# Designing a minibinder against a TlpA family disulfide reductase

The target was a TlpA family protein disulfide reductase from Gammaproteobacteria.

Target sequence: MTRSAIAAGVLALSLGTAHAEKTFDLLAEPRPAPAFELTATRGGIVSLSDFRGQYVLVNFWAVWCTPCRKEMPSMQRSYDRLRGPRFEMVAIHVGPTLEQAGRFAEDLGLTFPVLVDEDMRLNDWNVMGLPSTYLVDPEGRIVARAVGEREWDSPAMMQRLEEMLGSAK

Starting binder: MTVFEQIKALIEGIDTPPFDKQQYASDKINEQYALGEITKDEALELQKLLIKVMNPLYLEEERRKNQ

Predicted starting complex, target first:
Amino acid sequence: MTRSAIAAGVLALSLGTAHAEKTFDLLAEPRPAPAFELTATRGGIVSLSDFRGQYVLVNFWAVWCTPCRKEMPSMQRSYDRLRGPRFEMVAIHVGPTLEQAGRFAEDLGLTFPVLVDEDMRLNDWNVMGLPSTYLVDPEGRIVARAVGEREWDSPAMMQRLEEMLGSAK
Amino acid sequence: MTVFEQIKALIEGIDTPPFDKQQYASDKINEQYALGEITKDEALELQKLLIKVMNPLYLEEERRKNQ
Repeated sequence: MTRSAIAAGVLALSLGTAHAEKTFDLLAEPRPAPAFELTATRGGIVSLSDFRGQYVLVNFWAVWCTPCRKEMPSMQRSYDRLRGPRFEMVAIHVGPTLEQAGRFAEDLGLTFPVLVDEDMRLNDWNVMGLPSTYLVDPEGRIVARAVGEREWDSPAMMQRLEEMLGSAK
Repeated sequence: MTVFEQIKALIEGIDTPPFDKQQYASDKINEQYALGEITKDEALELQKLLIKVMNPLYLEEERRKNQ
């Protein structure tokens, strides 16, 4: 004898919270993001202030960091869907070398800027492990944080990012 | 030795990959911070130290692989 409540319960769970995927934590109080001015692996200098008027995901990583490497393909897929005048993505390698970070970015086909903090001078970002990712708003304030790897193009994550971008208007 | 000094010594003793030693140390820092055994400033200092130790170990391993 089949139970109708089980089928209804499964459907409700499927619609309510597609699945319990990690996204990011909103900060209770947005804070000014610490400035940076760093060399990009493709050449040139990139500053945080270059992204005023856009949301930017700022990712901290290192070539030896396995979960950092695991999440990068989903970051690229998310970037492909969201890039435009309102959204940018930046990955900051913590520590040397520019050559190693560039090789990794090339091997993975990353198209967002990859920067290198060779001297590891970004203490004020409060990076509590790798990877760490921060969402910075168009006014240059940190509004959200993720510590640890994510699936950056998951349905839940894309919904959260699109909500933050306010793309409906 | 304080908990800070114990973790610092653990990090400074990392002398080869495997990179799971990095994850163990990083988790230990955050665990002891959550327990109140080290301050936030101490936890951040240890995380930075861990990254400083790991970068040259990775570069050495890459050189070895390219022989």

All structures and binding outcomes here were computed, and none was measured in an experiment.

## Helix 3 along the target's Met128 and Met120

The first mutant, A43V, ranked about level with the starting design, which remained the working design. Ala43, in the binder's helix 3, lay against the target's Met128, and the bulkier valine did the same. Binder Lys40 also came to touch Met128 and Gln47 reached target Gly129, but binder Asn30 lost its hydrogen bond to the Met128 backbone.

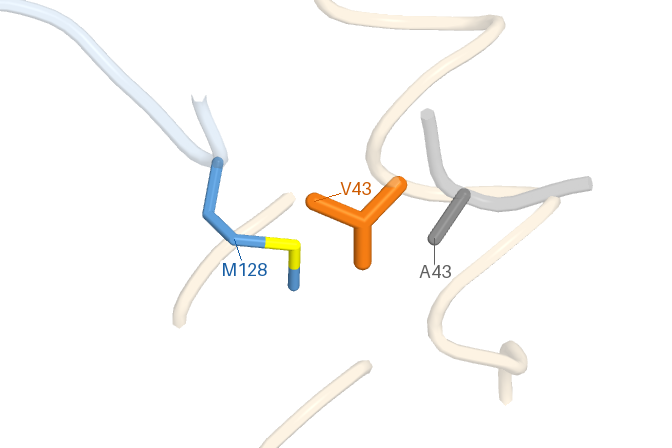
A43V beside Met128, with the old side chain in gray, the new one in orange and the target in blue. The close-ups each come from a single predicted structure, whose polar contacts are dashed; the discussion ignores those that don't recur across predictions.

With Q47L, I51Q and K52Y together, predicted affinity fell sharply. No reliable bound arrangement emerged, so we can only consider what was removed. Gln47 had hydrogen-bonded to the target's Met128 backbone, Lys52 had rested on Met120, and Ile51 had nestled among Trp64, Val94, Met120 and Leu130. A polar glutamine may suit that greasy patch poorly, but the three substitutions cannot be separated.

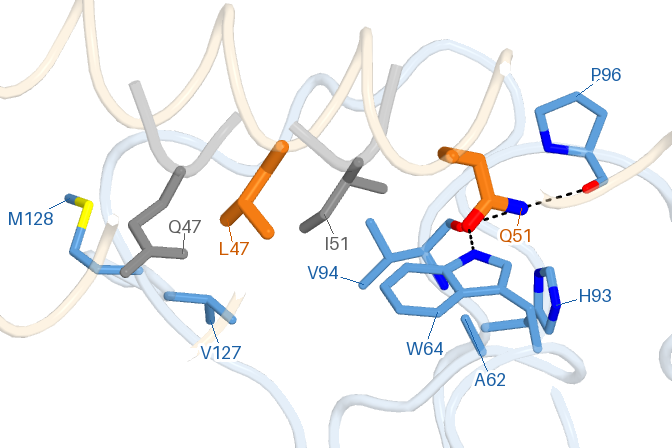
I51Q and Q47L, with target residues including Trp64, Val94 and Met128.

K48W, also in helix 3, ranked far higher. The lysine had touched the target's Met120 and hydrogen-bonded to its backbone and to Asn123. Tryptophan kept a bond to that backbone and spread across Val94, Met120, Leu122, Asn123 and Val127. Its broad ring probably covered this largely nonpolar surface better than a thin, charged chain could, while still offering a hydrogen-bond donor. This mutant became the working design.

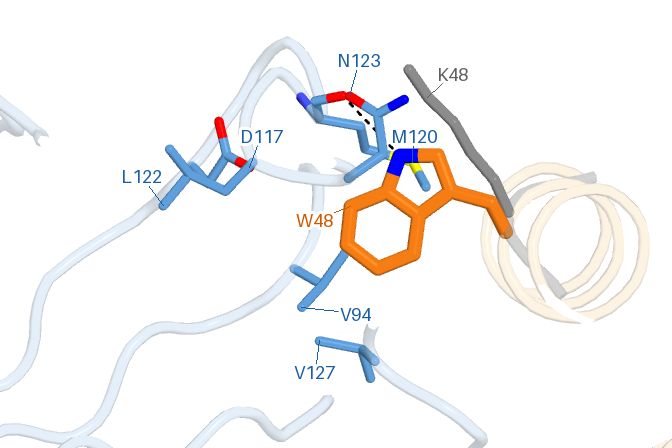
K48W among the target's Val94, Met120, Leu122, Asn123 and Val127.

## A binder loop and the face toward the target's Trp64

D15E left predicted affinity essentially unchanged and was not kept. The substitution lengthened an acidic side chain in a binder loop, where neither version made lasting contact with the target.

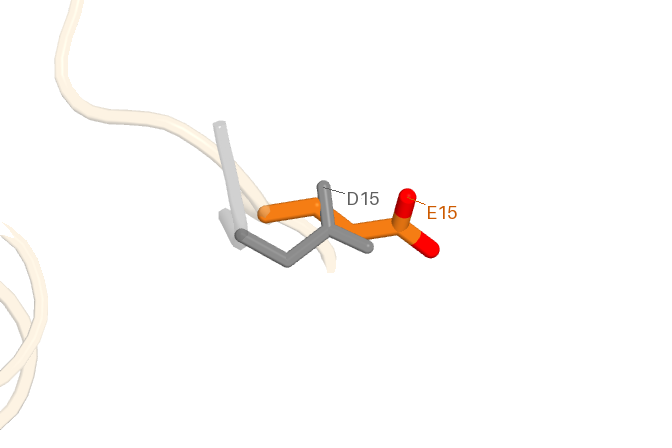
D15E, with no target residue near enough to draw.

The mutant combining I51W, K52F and M54V was predicted to bind far worse. Phe52 still met the target's Met120, and Val54 still met Trp64. Trp51 kept Trp64 and Leu130, but exchanged Val94 and Met120 for Val127, Met128 and Gly129. Although new hydrogen bonds to the target's backbone appeared elsewhere, binder Asn30, Tyr33 and Ala43 all lost their hold on Met128. The large ring may have been too much for the isoleucine's space, though it was not tested alone.

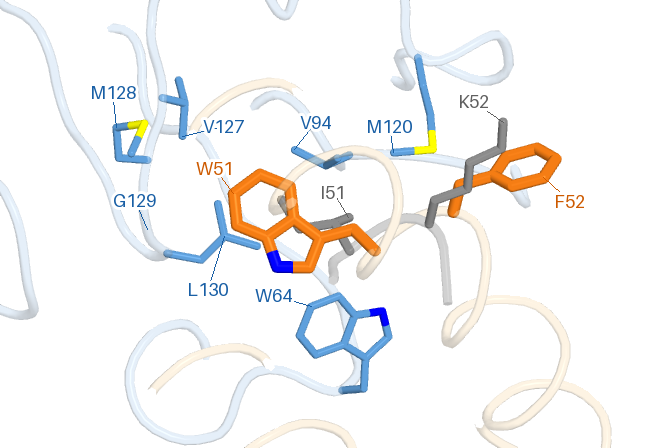
I51W and K52F, with the target's Trp64, Val94, Met120 and Val127 through Leu130.

Another triple mutant, N30S, M54L and N55D, ranked far lower, and its placement on the target was too uncertain to read. In the working design, Asn30 in helix 2 bonded to the target's Met128 backbone, Met54 leaned on Trp64, and Asn55 bonded to Trp64 and the Val94 backbone. Serine has less reach than asparagine, and aspartate trades its donor group for a negative charge. Either could have disrupted those bonds, and a cost from the leucine cannot be excluded.

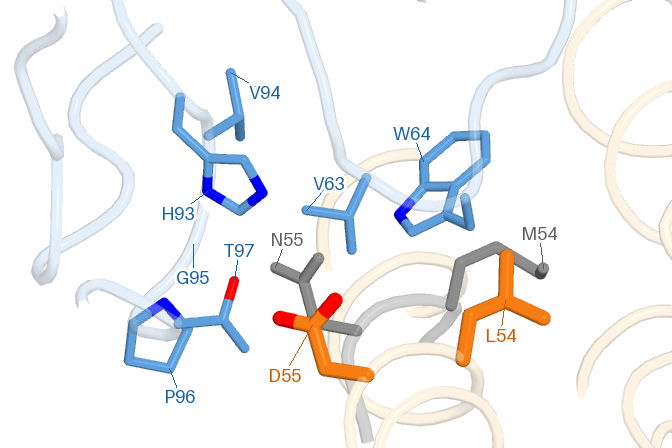
N55D and M54L near the target's Val63, Trp64 and His93 through Thr97.

## Around the target's Met120 and the Met128 to Leu130 loop

K52R made no appreciable difference to the ranking. Arginine lay against the target's Met120 as lysine had, presumably because both have a long hydrocarbon stem beneath the charge. Lysine stayed.

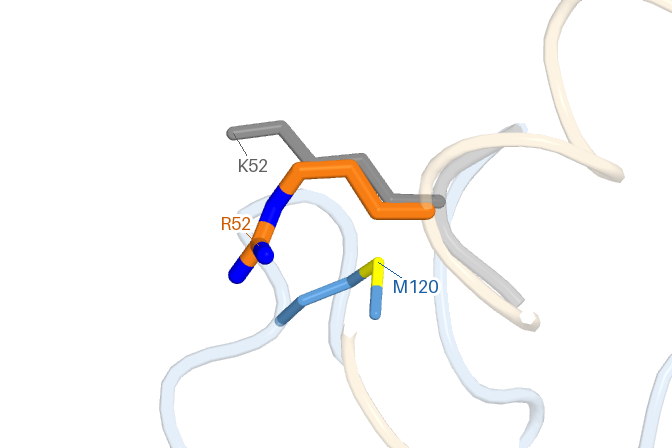
K52R next to the target's Met120.

Predicted affinity fell with S26N, in helix 2. The serine had only grazed the target's Gly129, and asparagine found no stable partner. Binder Gln47 regained a bond to the Met128 backbone that the working design lacked, but Asn30 lost its own, and Ala43 slipped off Met128. Perhaps the larger side chain disturbed how the helix sat against this loop.

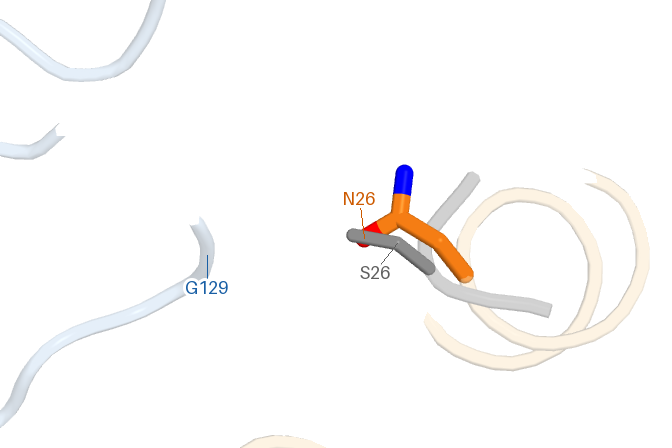
S26N near the target's Gly129.

Q22Y, D41E and P56E together were predicted to bind better. Gln22, in helix 2, had rested on the target's Trp64; tyrosine kept that contact and added a hydrogen bond to the Leu130 backbone. Binder Phe19 also gained contact with target Cys65 and Pro67, and Gln47 bonded to the Met128 backbone. Positions 41 and 56, in helix 3, had no consistent target contact before or after. Tyrosine, an aromatic ring with a polar tip, offers the most visible explanation, but the gain belongs to the group. All three substitutions entered the working design.

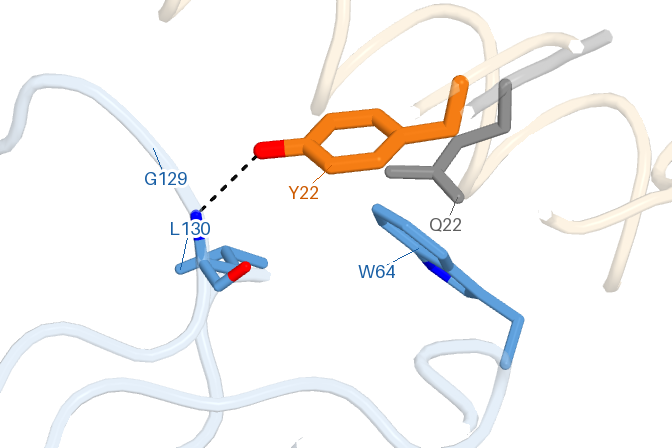
Q22Y with the target's Trp64, Gly129 and Leu130.

On this new background, K52R again ranked about the same and was set aside. Either basic side chain simply rested on the target's Met120.

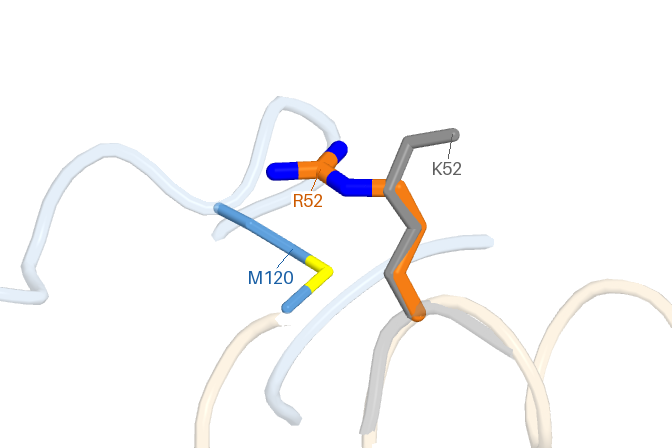
K52R in the updated binder, beside the target's Met120.

The combination of S26G, Q47L and L59E ranked lower. Glycine gave up the serine's faint contact with the target's Met128 and Gly129. Leu47 still touched Met128, but its side chain could not form the glutamine's hydrogen bond to the backbone, and binder Asn30 lost its bond there too. Further along helix 3, Glu59 touched target Thr97 where leucine had touched Pro96. Losing the bonds to Met128 is a plausible cause, as is glycine's tendency to loosen a helix, but no substitution was isolated.

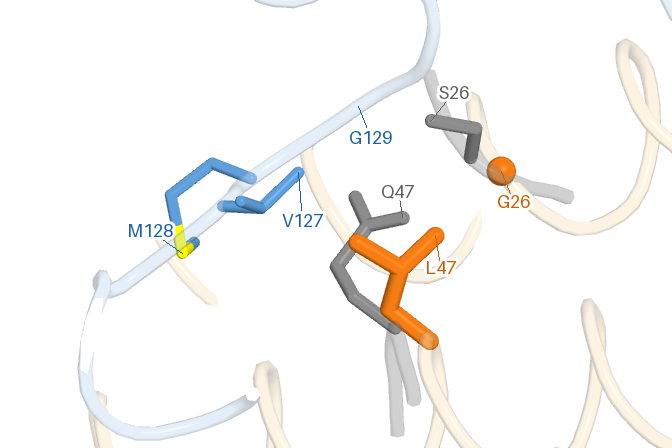
Q47L and S26G beside the target's Val127, Met128 and Gly129.

## Near the target's Gln100 and Trp64

Predicted affinity held steady with E62Q. This position, late in the binder's helix 3, only brushed the target's Gln100, with or without its charge. The working design kept glutamate.

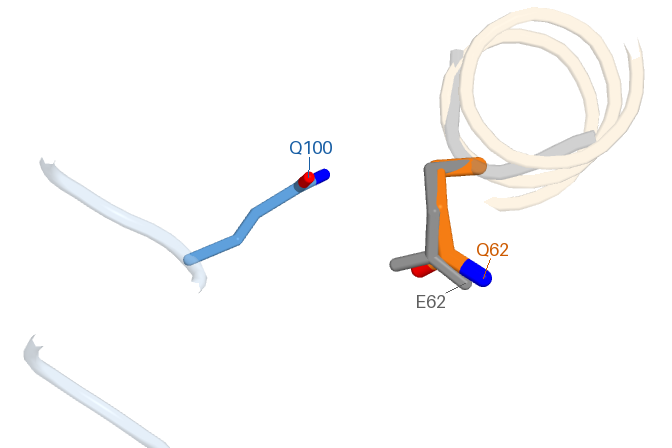
E62Q near the target's Gln100.

E62D, too, was predicted to bind about as well as the working design and was not adopted. The shorter aspartate did form a hydrogen bond to the target's Gln100. At the edge of an interface, such a bond may merely replace one to water.

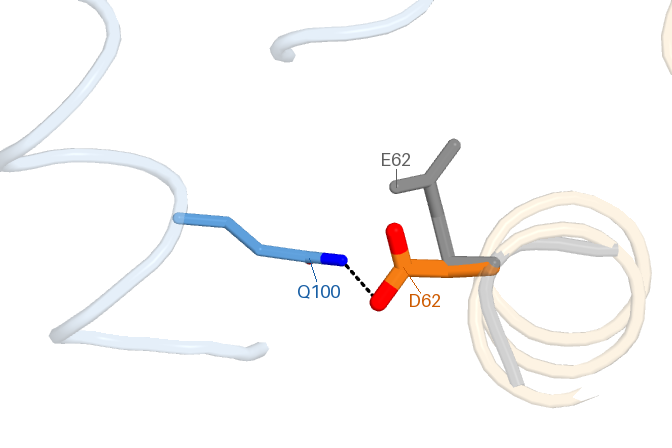
E62D alongside the target's Gln100.

For F19Y, in helix 2, the ranking hardly moved. Both rings covered the target's Trp64, Cys65, Thr66 and Pro67, and the added hydroxyl picked up no hydrogen bond to the target. The ring itself seemed to be what this surface used, and phenylalanine stayed.

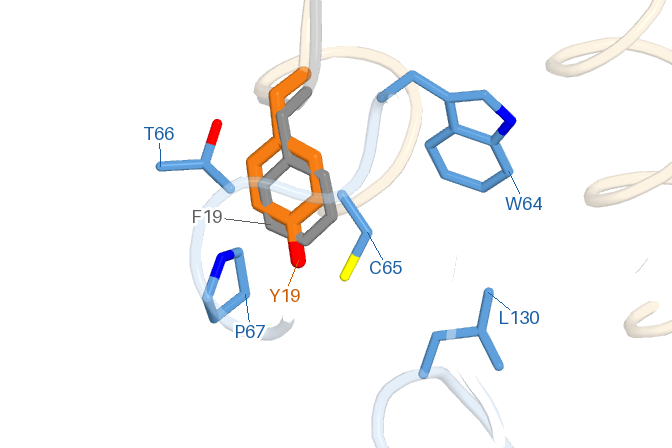
F19Y with the target's Trp64 through Pro67 and Leu130.

Predicted affinity rose with P18Q, which joined the working design. Neither proline nor glutamine at this loop position touched the target steadily, although nearby binder Tyr22 now settled against target Leu130. Removing a rigid proline just before helix 2 may have let the helix adjust, but the contacts offer only a partial explanation.

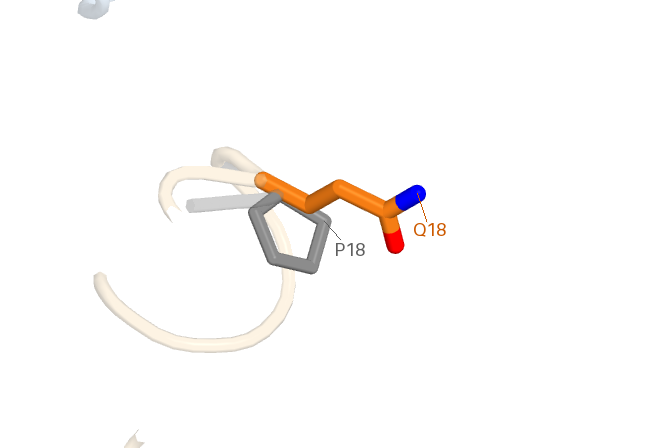
P18Q, with no target residue within drawing range.

N55P, in helix 3, was predicted to bind far worse. The asparagine's hydrogen bonds to the target's Trp64 and Val94 backbone gave way to a simple contact with Pro96, and binder Tyr22 no longer lay against Leu130. Proline has no donor group and tends to bend helices, so both lost bonds and distortion could have contributed. The earlier mutant containing N55D had also ranked far lower, consistent with a preference for asparagine here.

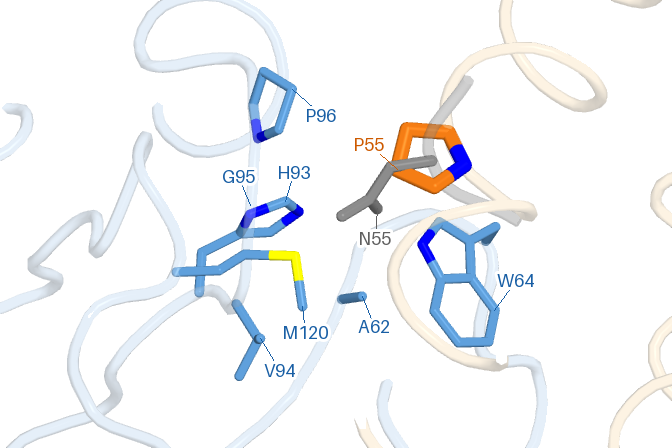
N55P among target residues including Trp64, Val94 and Pro96.

## The interface as a whole

The best design carried P18Q, Q22Y, D41E, K48W and P56E. It ranked far higher than the starting binder, and its interface was predicted with confidence.

Final binder: MTVFEQIKALIEGIDTPQFDKYQYASDKINEQYALGEITKEEALELQWLLIKVMNELYLEEERRKNQ

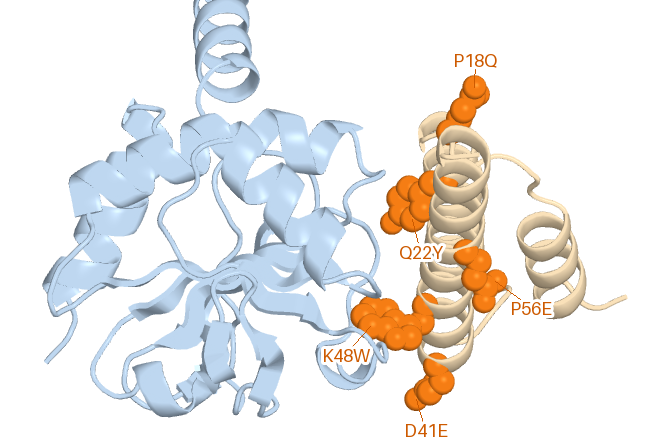
The final complex, with the target in pale blue, the binder in pale orange and the side chains that differ from the start as orange spheres.

For this target, the predictions favor a binder that covers nonpolar loop surfaces and places hydrogen bonds to the backbone around them. The clearest preference was for tryptophan at binder position 48, spanning the target's Val94, Met120, Leu122 and Val127. Beside it, the medium-sized, nonpolar Ile51 filled the space among target Trp64, Val94, Met120 and Leu130. Trp64 was also surrounded by the binder's Phe19, Tyr22, Met54 and Tyr58, with either phenylalanine or tyrosine serving at 19.

The favored polar contacts came from the binder's amide side chains, Asn55 to the target's Trp64 and Val94 backbone and Asn30 and Gln47 to the Met128 backbone, along with Tyr22 to the Leu130 backbone. Binder Leu44 added packing on target Asn126 and Met128. Lysine and arginine were interchangeable at 52, the substitutions at 15, 43 and 62 mattered little, and glutamine was preferred to proline at 18 despite lying outside the contact surface.

The predictions argue against proline at 55 and asparagine at 26. More tentatively, because these were tried only in combinations, they discourage a polar or very bulky residue at 51, aspartate at 55, and replacing the amides at 30 and 47.